The target was an anti-sigma factor antagonist from Methylococcales, and the sequence may be one domain of it: MKIQIKTINGILFLVLEENRLDCRLAIDFKDKVSELVAEGSRLIILDLSAVDFIDSSGIGCLVTSLKLLGPQGRIVIWGLKAPVESMFKLTRMDRVFKLCSSEEQALQAVLN
The starting design was an antibody Fv, with residues numbered sequentially along each chain as shown: VH: EVQLQESGTELVKPGASVKISCKASGYTSTDSVSHWVKQRPEQGLEWIGYIIDYSGYTKYNEKFKVKATLTADQSSSTAYMQLNSLTSEDSAVYFCKRGFPPLPGIEYWGQGTTLTVSS VL: DIELTQSPSSLSASLGGKVTITCKASQDIHNFVGWYQHKPGKGPRLLIHYSDILGPGIPSRFRGSGSGRDYSFSISNLEGGDIATYYCLQSFNHGTFGGGTKLEIK

Here is the predicted structure of the unmutated complex.
């Protein structure tokens, strides 16, 4: 799984450099989030701007990742391409995840 | 300030089991992660595993996957490690490391539990 | 599993001197490296986290650096209290300690 990872001031910045978030990557992604949670991460800004496609497994791994973060944890997503954003709306996951149009907006949202 | 108190020194026979505790005081949040570490004088430090206390999610070093079982009791702010089928190889000092809530660079260590397995 | 090769395994240095310890990972660990001091009868003490950030209450004579697979840790102005074993720990995937470096001061 191709992913850029950095931590700045307690905020975890993840950039998924894959074209698809599907059943193959979903397990790897959830496992990486569990390791980062064990390291101390609770606030995640997830950049999905490279992702062209997401399926139910990909949506499921994001929900599982949110649960792993616990009650004080947050995932803010930005950079969704139209097909992926449509999947979030179709599954009503736009009501579960905060979706932003920029990294700056995502940073403000994760801190509030 | 958070303080971690581990169970005291244990002297046990081969084949027995032991349950080591790591209780936090000065903090009551359920949002914690607990790591366990084995220390033998000539073999350094070994990571055993972690538990995400509020979800029960566990991850183990493969070497310890059969030997160790990690649990947590949120109501008492206590993490546990059970070691089964004890042998002399299990004689070591065992440390817990916990975060409350976990933040990068903010961690607390127990004083260590000395386990001696002798016939 | 990610392997950490810590060098050297032991060091001898003078009071007021400087020592450097290195830690090489088998793969990129994205700065998820901590450096720990361990003395007999005590729990490990976090000195440096995220490659180069001082832990709470840690004096600046302790320093960390590095990226990717290659990380370094140094202690300047050595004091008698620095006699200990030092470990790197990667936390990018599970946890893996380096083999340790025993520091003696003469």
């Amino acid at each position: 799984m191709k992913i850029q990872i950095k931590t700045i001031n307690g905020i975890l910045f993840l950039v998924l450099e894959e074209n698809r978030l599907d059943c193959r990557l979903a397990i790897d992604f959830k496992d990486k989030v569990s390791e980062l949670v064990a390291e101390g991460s609770r606030l995640i800004i997830l950049d999905l701007s490279a992702v062209d496609f997401i399926d139910s497994s990909g949506i499921g791994c994001l929900v599982t990742s949110l649960k792993l973060l616990g009650p004080q944890g947050r995932i803010v997503i930005w950079g969704l391409k139209a097909p992926v954003e449509s999947m979030f709306k179709l599954t009503r996951m736009d009501r579960v995840f905060k979706l932003c149009s920029s990294e700056e907006q995502a940073l403000q949202a994760v801190l509030n | 300030e958070v303080q971690l108190q581990e169970s005291g020194t244990e002297l046990v026979k081969p084949g027995a089991s032991v349950k080591i505790s790591c209780k936090a005081s000065g903090y009551t949040s359920t949002d914690s992660v607990s790591h366990w570490v084995k220390q033998r004088p000539e073999q350094g430090l070994e990571w055993i595993g972690y538990i995400i206390d509020y979800s029960g999610y566990t991850k183990y070093n493969e070497k310890f996957k059969v030997k160790a079982t990690l649990t947590a009791d949120q109501s008492s702010s206590t993490a546990y490690m059970q070691l089964n089928s004890l042998t002399s190889e299990d004689s070591a000092v065992y440390f817990c490391k916990r975060g409350f809530p976990p933040l990068p660079g903010i961690e607390y260590w127990g004083q260590g539990t000395t386990l001696t397995v002798s016939s | 599993d990610i392997e950490l090769t810590q060098s050297p395994s032991s060091l001898s240095a003078s009071l007021g001197g400087k020592v450097t310890i290195t830690c090489k990972a088998s793969q990129d660990i994205h700065n998820f490296v901590g450096w720990y001091q361990h003395k007999p009868g005590k729990g490990p003490r976090l000195l440096i986290h995220y490659s180069d950030i001082l832990g709470p209450g840690i004096p600046s004579r302790f320093r960390g650096s590095g990226s990717g697979r290659d990380y370094s840790f140094s202690i300047s102005n050595l004091e008698g209290g620095d006699i200990a074993t030092y470990y790197c720990l990667q936390s990018f995937n599970h946890g893996t300690f380096g083999g340790g470096t025993k520091l003696e001061i003469k």
Every structure and every binding outcome on this page was computed from predicted models; nothing was measured.

Round one combined heavy D31N/V33K with light Y50N. For this binder, the trio was predicted to hinder binding severely, so the starting design stayed the working design. In CDR-H1, heavy Asp31 had formed a salt bridge with target Arg42, and heavy Val33 had sat against target Ala38. Light Tyr50, in CDR-L2, had used its side chain to hydrogen-bond the backbone of target Thr7. None of the three replacements could be placed reliably in the model. One likely problem was lysine's charge where a small greasy side chain had met alanine, but the swaps were not separated.

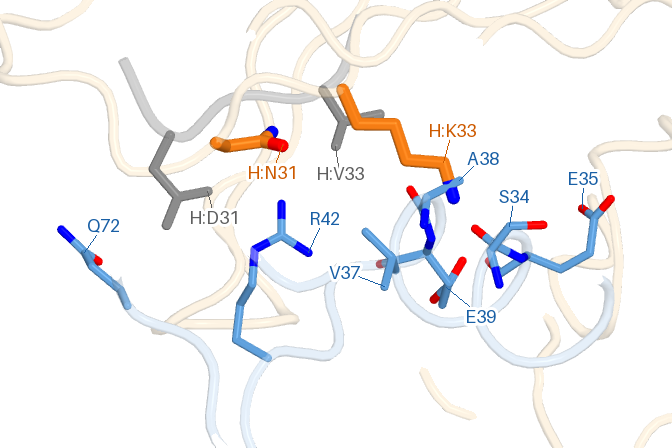
Heavy D31N/V33K laid onto the earlier design's pose, with the old side chains in gray, the new ones in orange and target residues including Glu35, Ala38 and Arg42 in blue. Here and below, any dashes link polar atoms that lie close in one sampled model; the text follows the consensus of the predictions, so the two can differ.

Round two was a single swap in CDR-L3, light H94S. Predicted affinity for the H94S variant went up, and it became the working design. Residue 94 hydrogen-bonded target Glu35 through its own backbone both before and after, so that contact does not explain the gain. Elsewhere, light Tyr50 added packing on target Lys6 and heavy Ile52 on target Ser34, while heavy Asp31 exchanged its salt bridge with Arg42 for a backbone hydrogen bond. The smaller serine may simply have fitted more easily, but the contacts do not settle it.

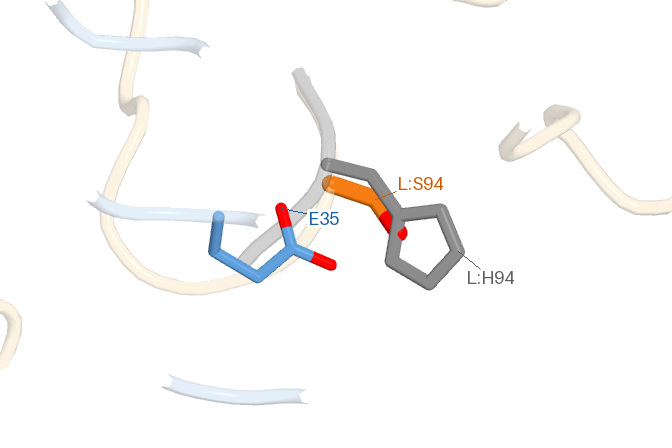
Light H94S beside target Glu35.

Round three paired heavy S55A with light H30Q. As a result of S55A/H30Q, affinity toward the target was predicted to be gained by a wide margin, and both swaps were carried forward. Heavy residue 55, in CDR-H2, only grazed target Leu68 as serine and did the same as alanine. Light His30, in CDR-L1, had brushed target Ile5; Gln30 hydrogen-bonded the backbone of Ile3 and Ile5 with its side chain and lay against Gln4. Heavy Tyr57 lost a hydrogen bond to Ser34. The new contacts point to glutamine, whose polar side chain suits exposed backbone, though the two swaps were never tested apart.

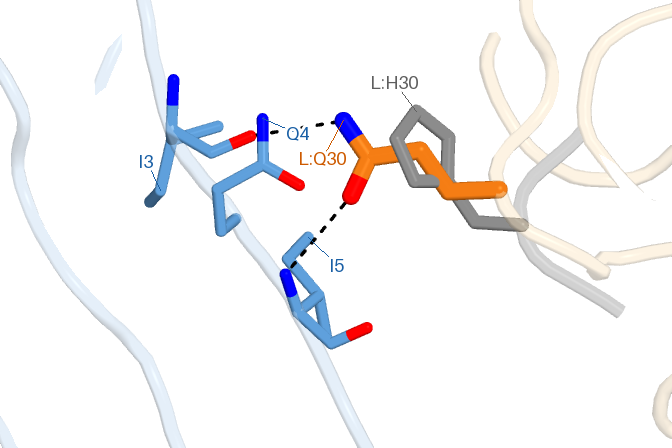
Light H30Q with target Ile3, Gln4 and Ile5.

Round four brought heavy Y50R and light F92I. According to the prediction, Y50R/F92I made the binder much worse at holding the target, and it was dropped. Heavy Tyr50, in CDR-H2, had hydrogen-bonded both the backbone and the side chains of target Ser34 and Glu35 while packing on Glu35 and Ala38. Arg50 kept a bond to Ser34 and contact with Ala38, and gained a salt bridge with Glu35, but lost the backbone bonds. In CDR-L3, Ile92 kept its backbone hydrogen bond to target Lys32 without Phe92's packing there. The new charge pair apparently did not make up for what was lost.

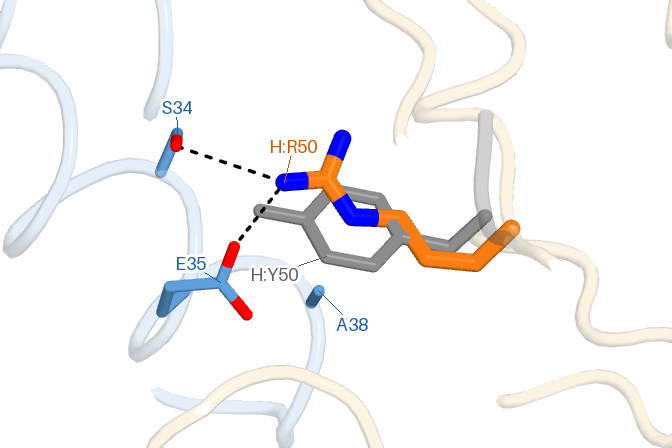
Heavy Y50R with target Ser34, Glu35 and Ala38.

Round five joined heavy D31N to light F92D. The D31N/F92D variant's affinity probably sank far below that of the working design, which was kept. Asn31 held on to the backbone hydrogen bond with target Arg42 and added contact with Pro71. Asp92 likewise kept its backbone bond to Lys32 and gained a salt bridge with it. Meanwhile, light Gln30 lost its bond to the Ile3 backbone and its packing on Gln4. That loss may have contributed, but the contacts do not account for so large a drop.

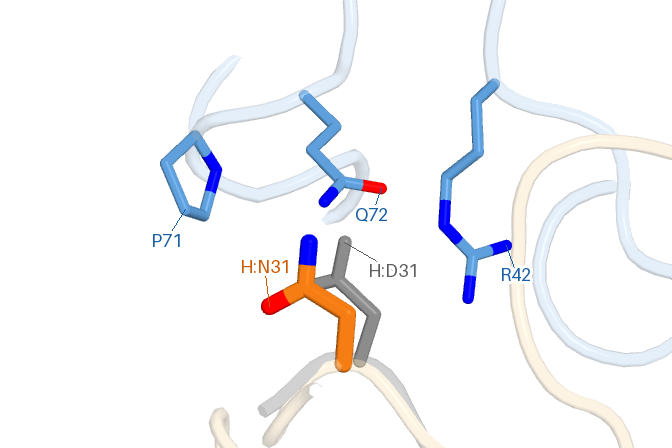
Heavy D31N with target Arg42, Pro71 and Gln72.

Round six put heavy Y50I together with light Q30L. For this binder, Y50I/Q30L was predicted to hinder binding severely, and the working design was unchanged. Heavy Tyr50 had been bonding to Ser34 and Glu35 on the target, and light Gln30 to the backbone of Ile3 and Ile5. Neither replacement could be placed with confidence. Both new side chains are pure hydrocarbon and cannot form hydrogen bonds, which probably mattered at two such polar contacts.

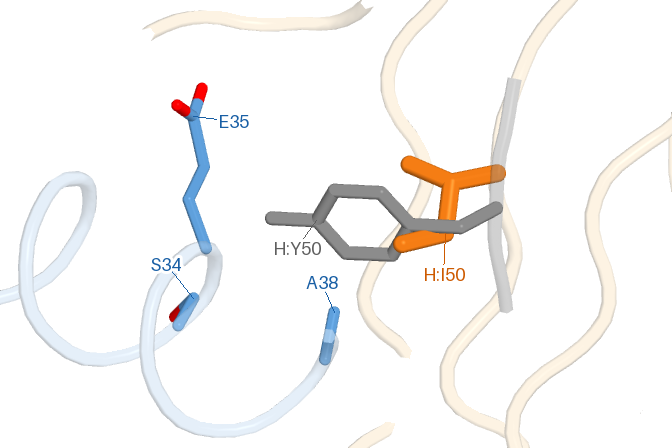
Heavy Y50I with target Ser34, Glu35 and Ala38.

Round seven made three heavy-chain swaps, V33F/Y54E/Y57A. Predicted affinity for the V33F/Y54E/Y57A variant went down sharply, and none was kept. Val33 had packed on target Val37 and Ala38. Tyr54, in CDR-H2, had hydrogen-bonded the backbone of Leu68 and Leu69 and lain across both leucines and Gly70. Tyr57, in the same loop, had bonded to Asp31 and packed on Ser34 and Leu68. The model gave no reliable position for any replacement. Glutamate's charge was probably a poor match for the leucines, but the blame cannot be divided.

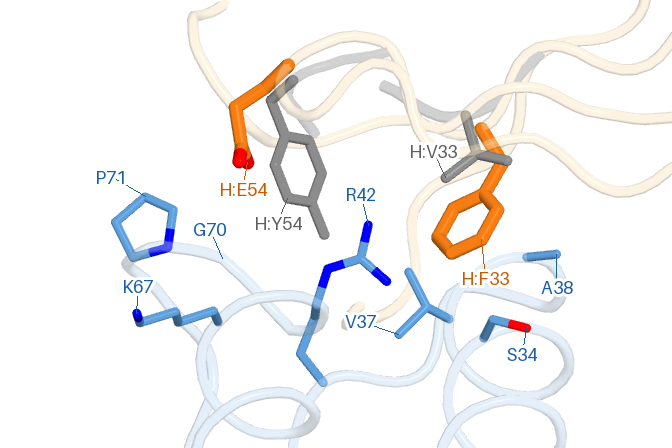
Heavy V33F/Y54E laid onto the earlier design's pose, near target Val37, Ala38 and Gly70.

Round eight changed two CDR-H3 positions, heavy G99I/P101Q. As a result of G99I/P101Q, affinity toward the target was predicted to be gained, and the pair joined the working design. Gly99 had no lasting contact with the target, whereas Ile99 packed on Glu39. Pro101 had rested on Arg42; Gln101 merely skimmed Gly40. The larger side chain at 99 may have filled unused space, though its effect was not isolated from that of Gln101.

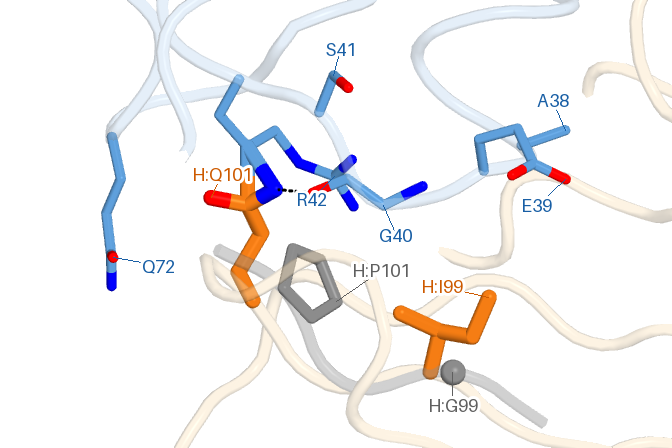
Heavy G99I/P101Q with target Glu39, Gly40 and Arg42.

Round nine combined heavy Y54W with light N93S/G95Q. According to the prediction, Y54W/N93S/G95Q made the binder better at holding the target, and all three swaps were adopted. Trp54 kept Tyr54's packing on Leu68, Leu69 and Gly70 and extended it to Val37 and Arg42, while retaining only the hydrogen bond to the Leu68 backbone. In CDR-L3, Ser93 touched Lys32 and Glu35 as lightly as Asn93 had, and Gln95 gained a hydrogen bond to Glu39. Heavy Lys59 also picked up a salt bridge with target Asp31. Tryptophan's broad aromatic surface is a plausible contributor, but not a proven one.

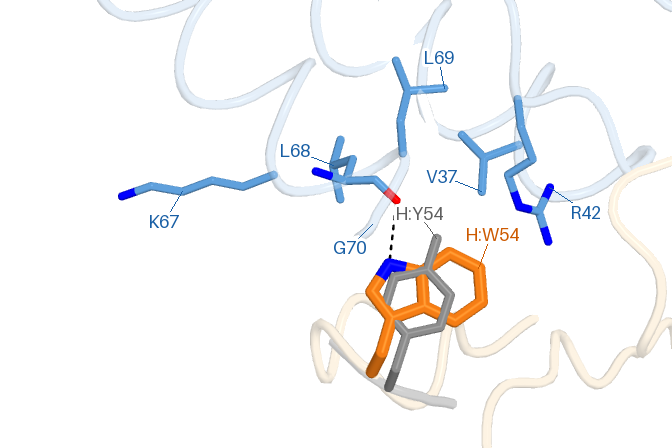
Heavy Y54W with target Val37, Arg42, Leu68, Leu69 and Gly70.

Round ten tested heavy Y50L with light Q95L. The Y50L/Q95L variant's affinity probably sank far below that of the working design, which stood. Leu50 kept only the packing on target Ala38, losing Tyr50's hydrogen bonds to Ser34 and to the Glu35 backbone. Leu95 lost the bond to Glu39 and touched nothing steadily. Heavy Lys59 also lost its salt bridge with Asp31, while heavy Tyr57 regained a bond to Ser34. Leucine's inability to hydrogen-bond fits the losses at both positions.

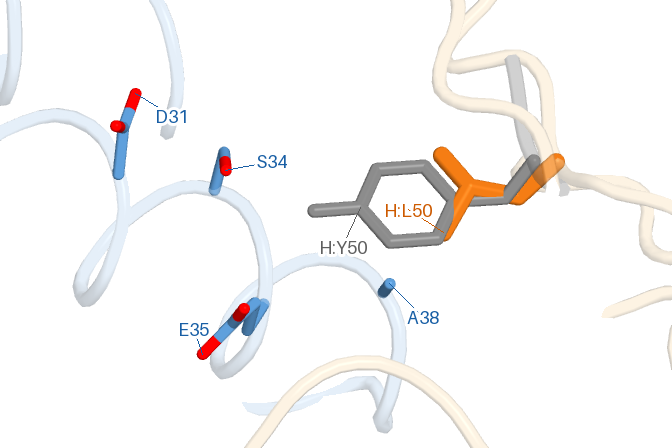
Heavy Y50L with target Asp31, Ser34, Glu35 and Ala38.

Round eleven carried heavy W54L and light F32I. For this binder, W54L/F32I was predicted to hinder binding, and neither swap was kept. Leu54 gave up all of Trp54's contacts and packed on target Pro71 instead. In CDR-L1, Ile32 stayed against Ile5 but lost Phe32's contact with Leu36. Heavy Asp31 regained its salt bridge with Arg42, yet Lys59 lost its own with Asp31. Both swaps replaced an aromatic ring with a smaller side chain, which probably reduced the buried surface.

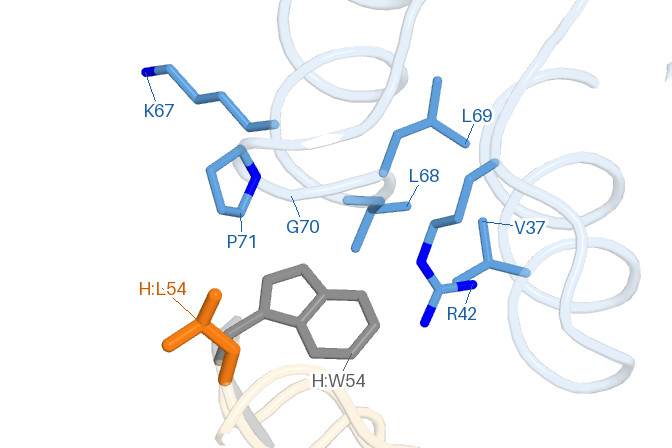
Heavy W54L with target Leu68, Leu69, Gly70 and Pro71.

Round twelve altered three light-chain positions, Y50N/F92L/S94R. Predicted affinity for the Y50N/F92L/S94R variant went down, and the working design remained in place. Tyr50 had packed on target Lys6 and Thr7 and bonded to the Thr7 backbone; Asn50 scarcely reached Thr7. Residues 92 and 94 kept their backbone hydrogen bonds to Lys32 and Glu35. Asparagine's shorter side chain is the clearest loss in the contacts, although the other two swaps may have contributed.

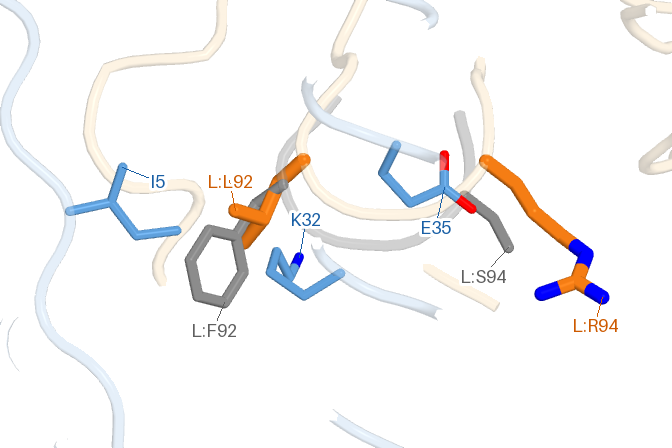
Light F92L/S94R with target Ile5, Lys32 and Glu35.

Round thirteen set heavy D31G beside Y50I. As a result of D31G/Y50I, affinity toward the target was predicted to be lost by a wide margin, and the pair was rejected. Asp31 had only skimmed target Pro71 by this stage, and Gly31 made no steady contact. Ile50 kept Ala38 but lost the hydrogen bonds to Ser34 and to the Glu35 backbone. The salt bridge from heavy Lys59 to Asp31 went too. Isoleucine's lack of a polar group is the likelier cause, though glycine's share is unknown.

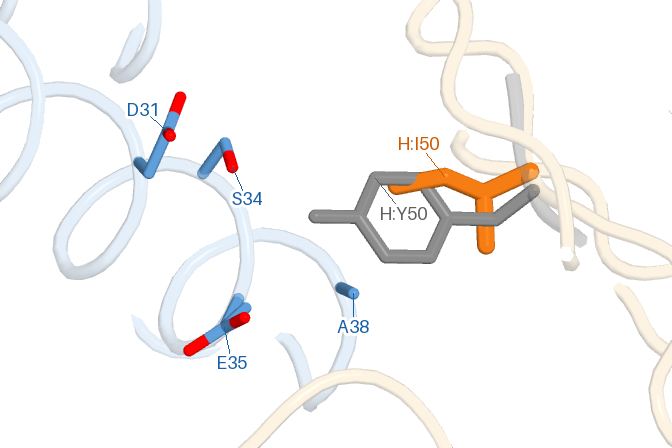
Heavy Y50I with target Asp31, Ser34, Glu35 and Ala38.

Round fourteen introduced heavy K59Y/P104L. According to the prediction, K59Y/P104L made the binder much worse at holding the target, and the working design was retained. Lys59, in CDR-H2, had formed salt bridges with target Asp31 and Glu35; Tyr59 just grazed Glu35. In CDR-H3, residue 104 moved from Gly40 and Ser41 to Thr7 and Gly10, and neighboring Leu103 lost its backbone-to-backbone bond with Gly40. Tyrosine has no positive charge to offer the two acids, which probably explains part of the drop.

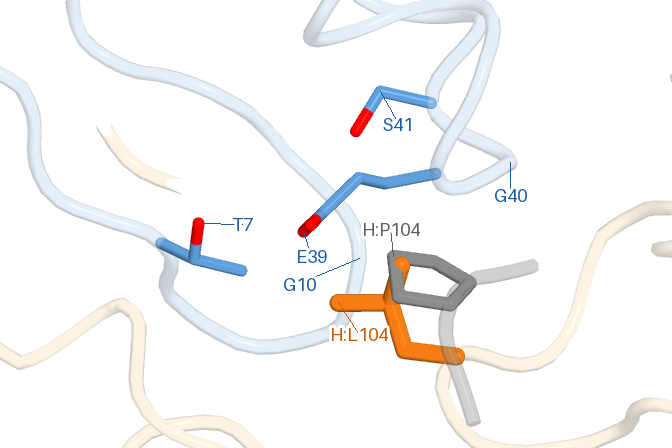
Heavy P104L with target Thr7, Gly10, Gly40 and Ser41.

Round fifteen mixed heavy Y50N/Y57F with light S93N. The Y50N/Y57F/S93N variant's affinity probably sank far below that of the working design, and it was not adopted. Tyr50 had bonded to Ser34 and the Glu35 backbone, Tyr57 had packed on Ser34 and Leu68, and light Ser93 had barely met Lys32 and Glu35. No replacement could be placed reliably. Asparagine is polar but lacks tyrosine's ring and length, which may be why it did not serve at position 50.

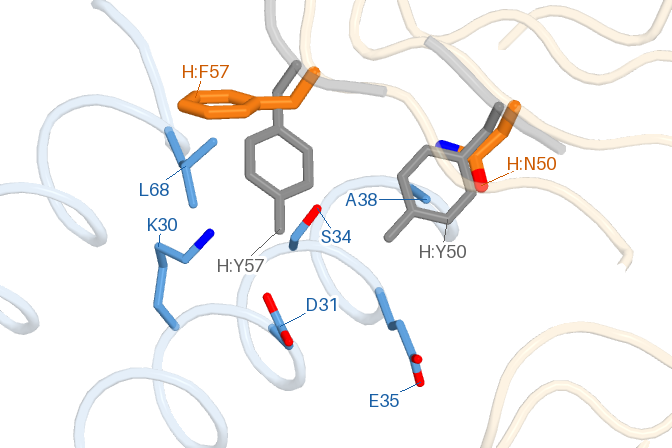
Heavy Y50N/Y57F with target Ser34, Glu35, Ala38 and Leu68.

The best design overall was the one from round nine, predicted to bind far better than the start. It carried heavy S55A/Y54W/G99I/P101Q and light H30Q/N93S/H94S/G95Q: VH: EVQLQESGTELVKPGASVKISCKASGYTSTDSVSHWVKQRPEQGLEWIGYIIDWAGYTKYNEKFKVKATLTADQSSSTAYMQLNSLTSEDSAVYFCKRIFQPLPGIEYWGQGTTLTVSS VL: DIELTQSPSSLSASLGGKVTITCKASQDIQNFVGWYQHKPGKGPRLLIHYSDILGPGIPSRFRGSGSGRDYSFSISNLEGGDIATYYCLQSFSSQTFGGGTKLEIK

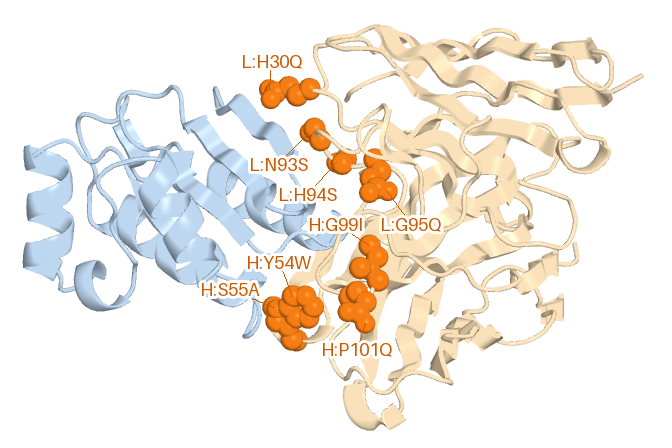
The whole final complex, with the target in pale blue, the binder in pale orange and the side chains that differ from the start as orange spheres.

The predictions favor a binder that keeps tyrosine at heavy 50, where it can both pack on Ala38 and hydrogen-bond around Ser34 and Glu35. Arginine, isoleucine, leucine and asparagine all coincided with large losses there, always alongside another swap. Heavy 54 seems to want a broad aromatic over Leu68, Leu69 and Gly70: tryptophan came with a gain, leucine and glutamate with losses. Heavy 33 appears to suit a small greasy residue against Val37 and Ala38, and heavy 59 a positive charge facing Asp31 and Glu35. Tyrosine at heavy 57 and aspartate at heavy 31 also look worth keeping, with less certainty.

On the light chain, the predictions favor glutamine at 30 to bond the backbone of Ile3 and Ile5, aromatics at 32 and 50, and a small serine at 94. Phenylalanine at 92 is a cautious choice, since every replacement there lost in company. In CDR-H3, isoleucine at 99 and proline at 104 are supported, but only by combined swaps. The main things to avoid are hydrocarbon side chains where tyrosine or glutamine makes hydrogen bonds, charge set against the leucines, and the assumption that one new salt bridge will pay for lost packing and backbone bonds.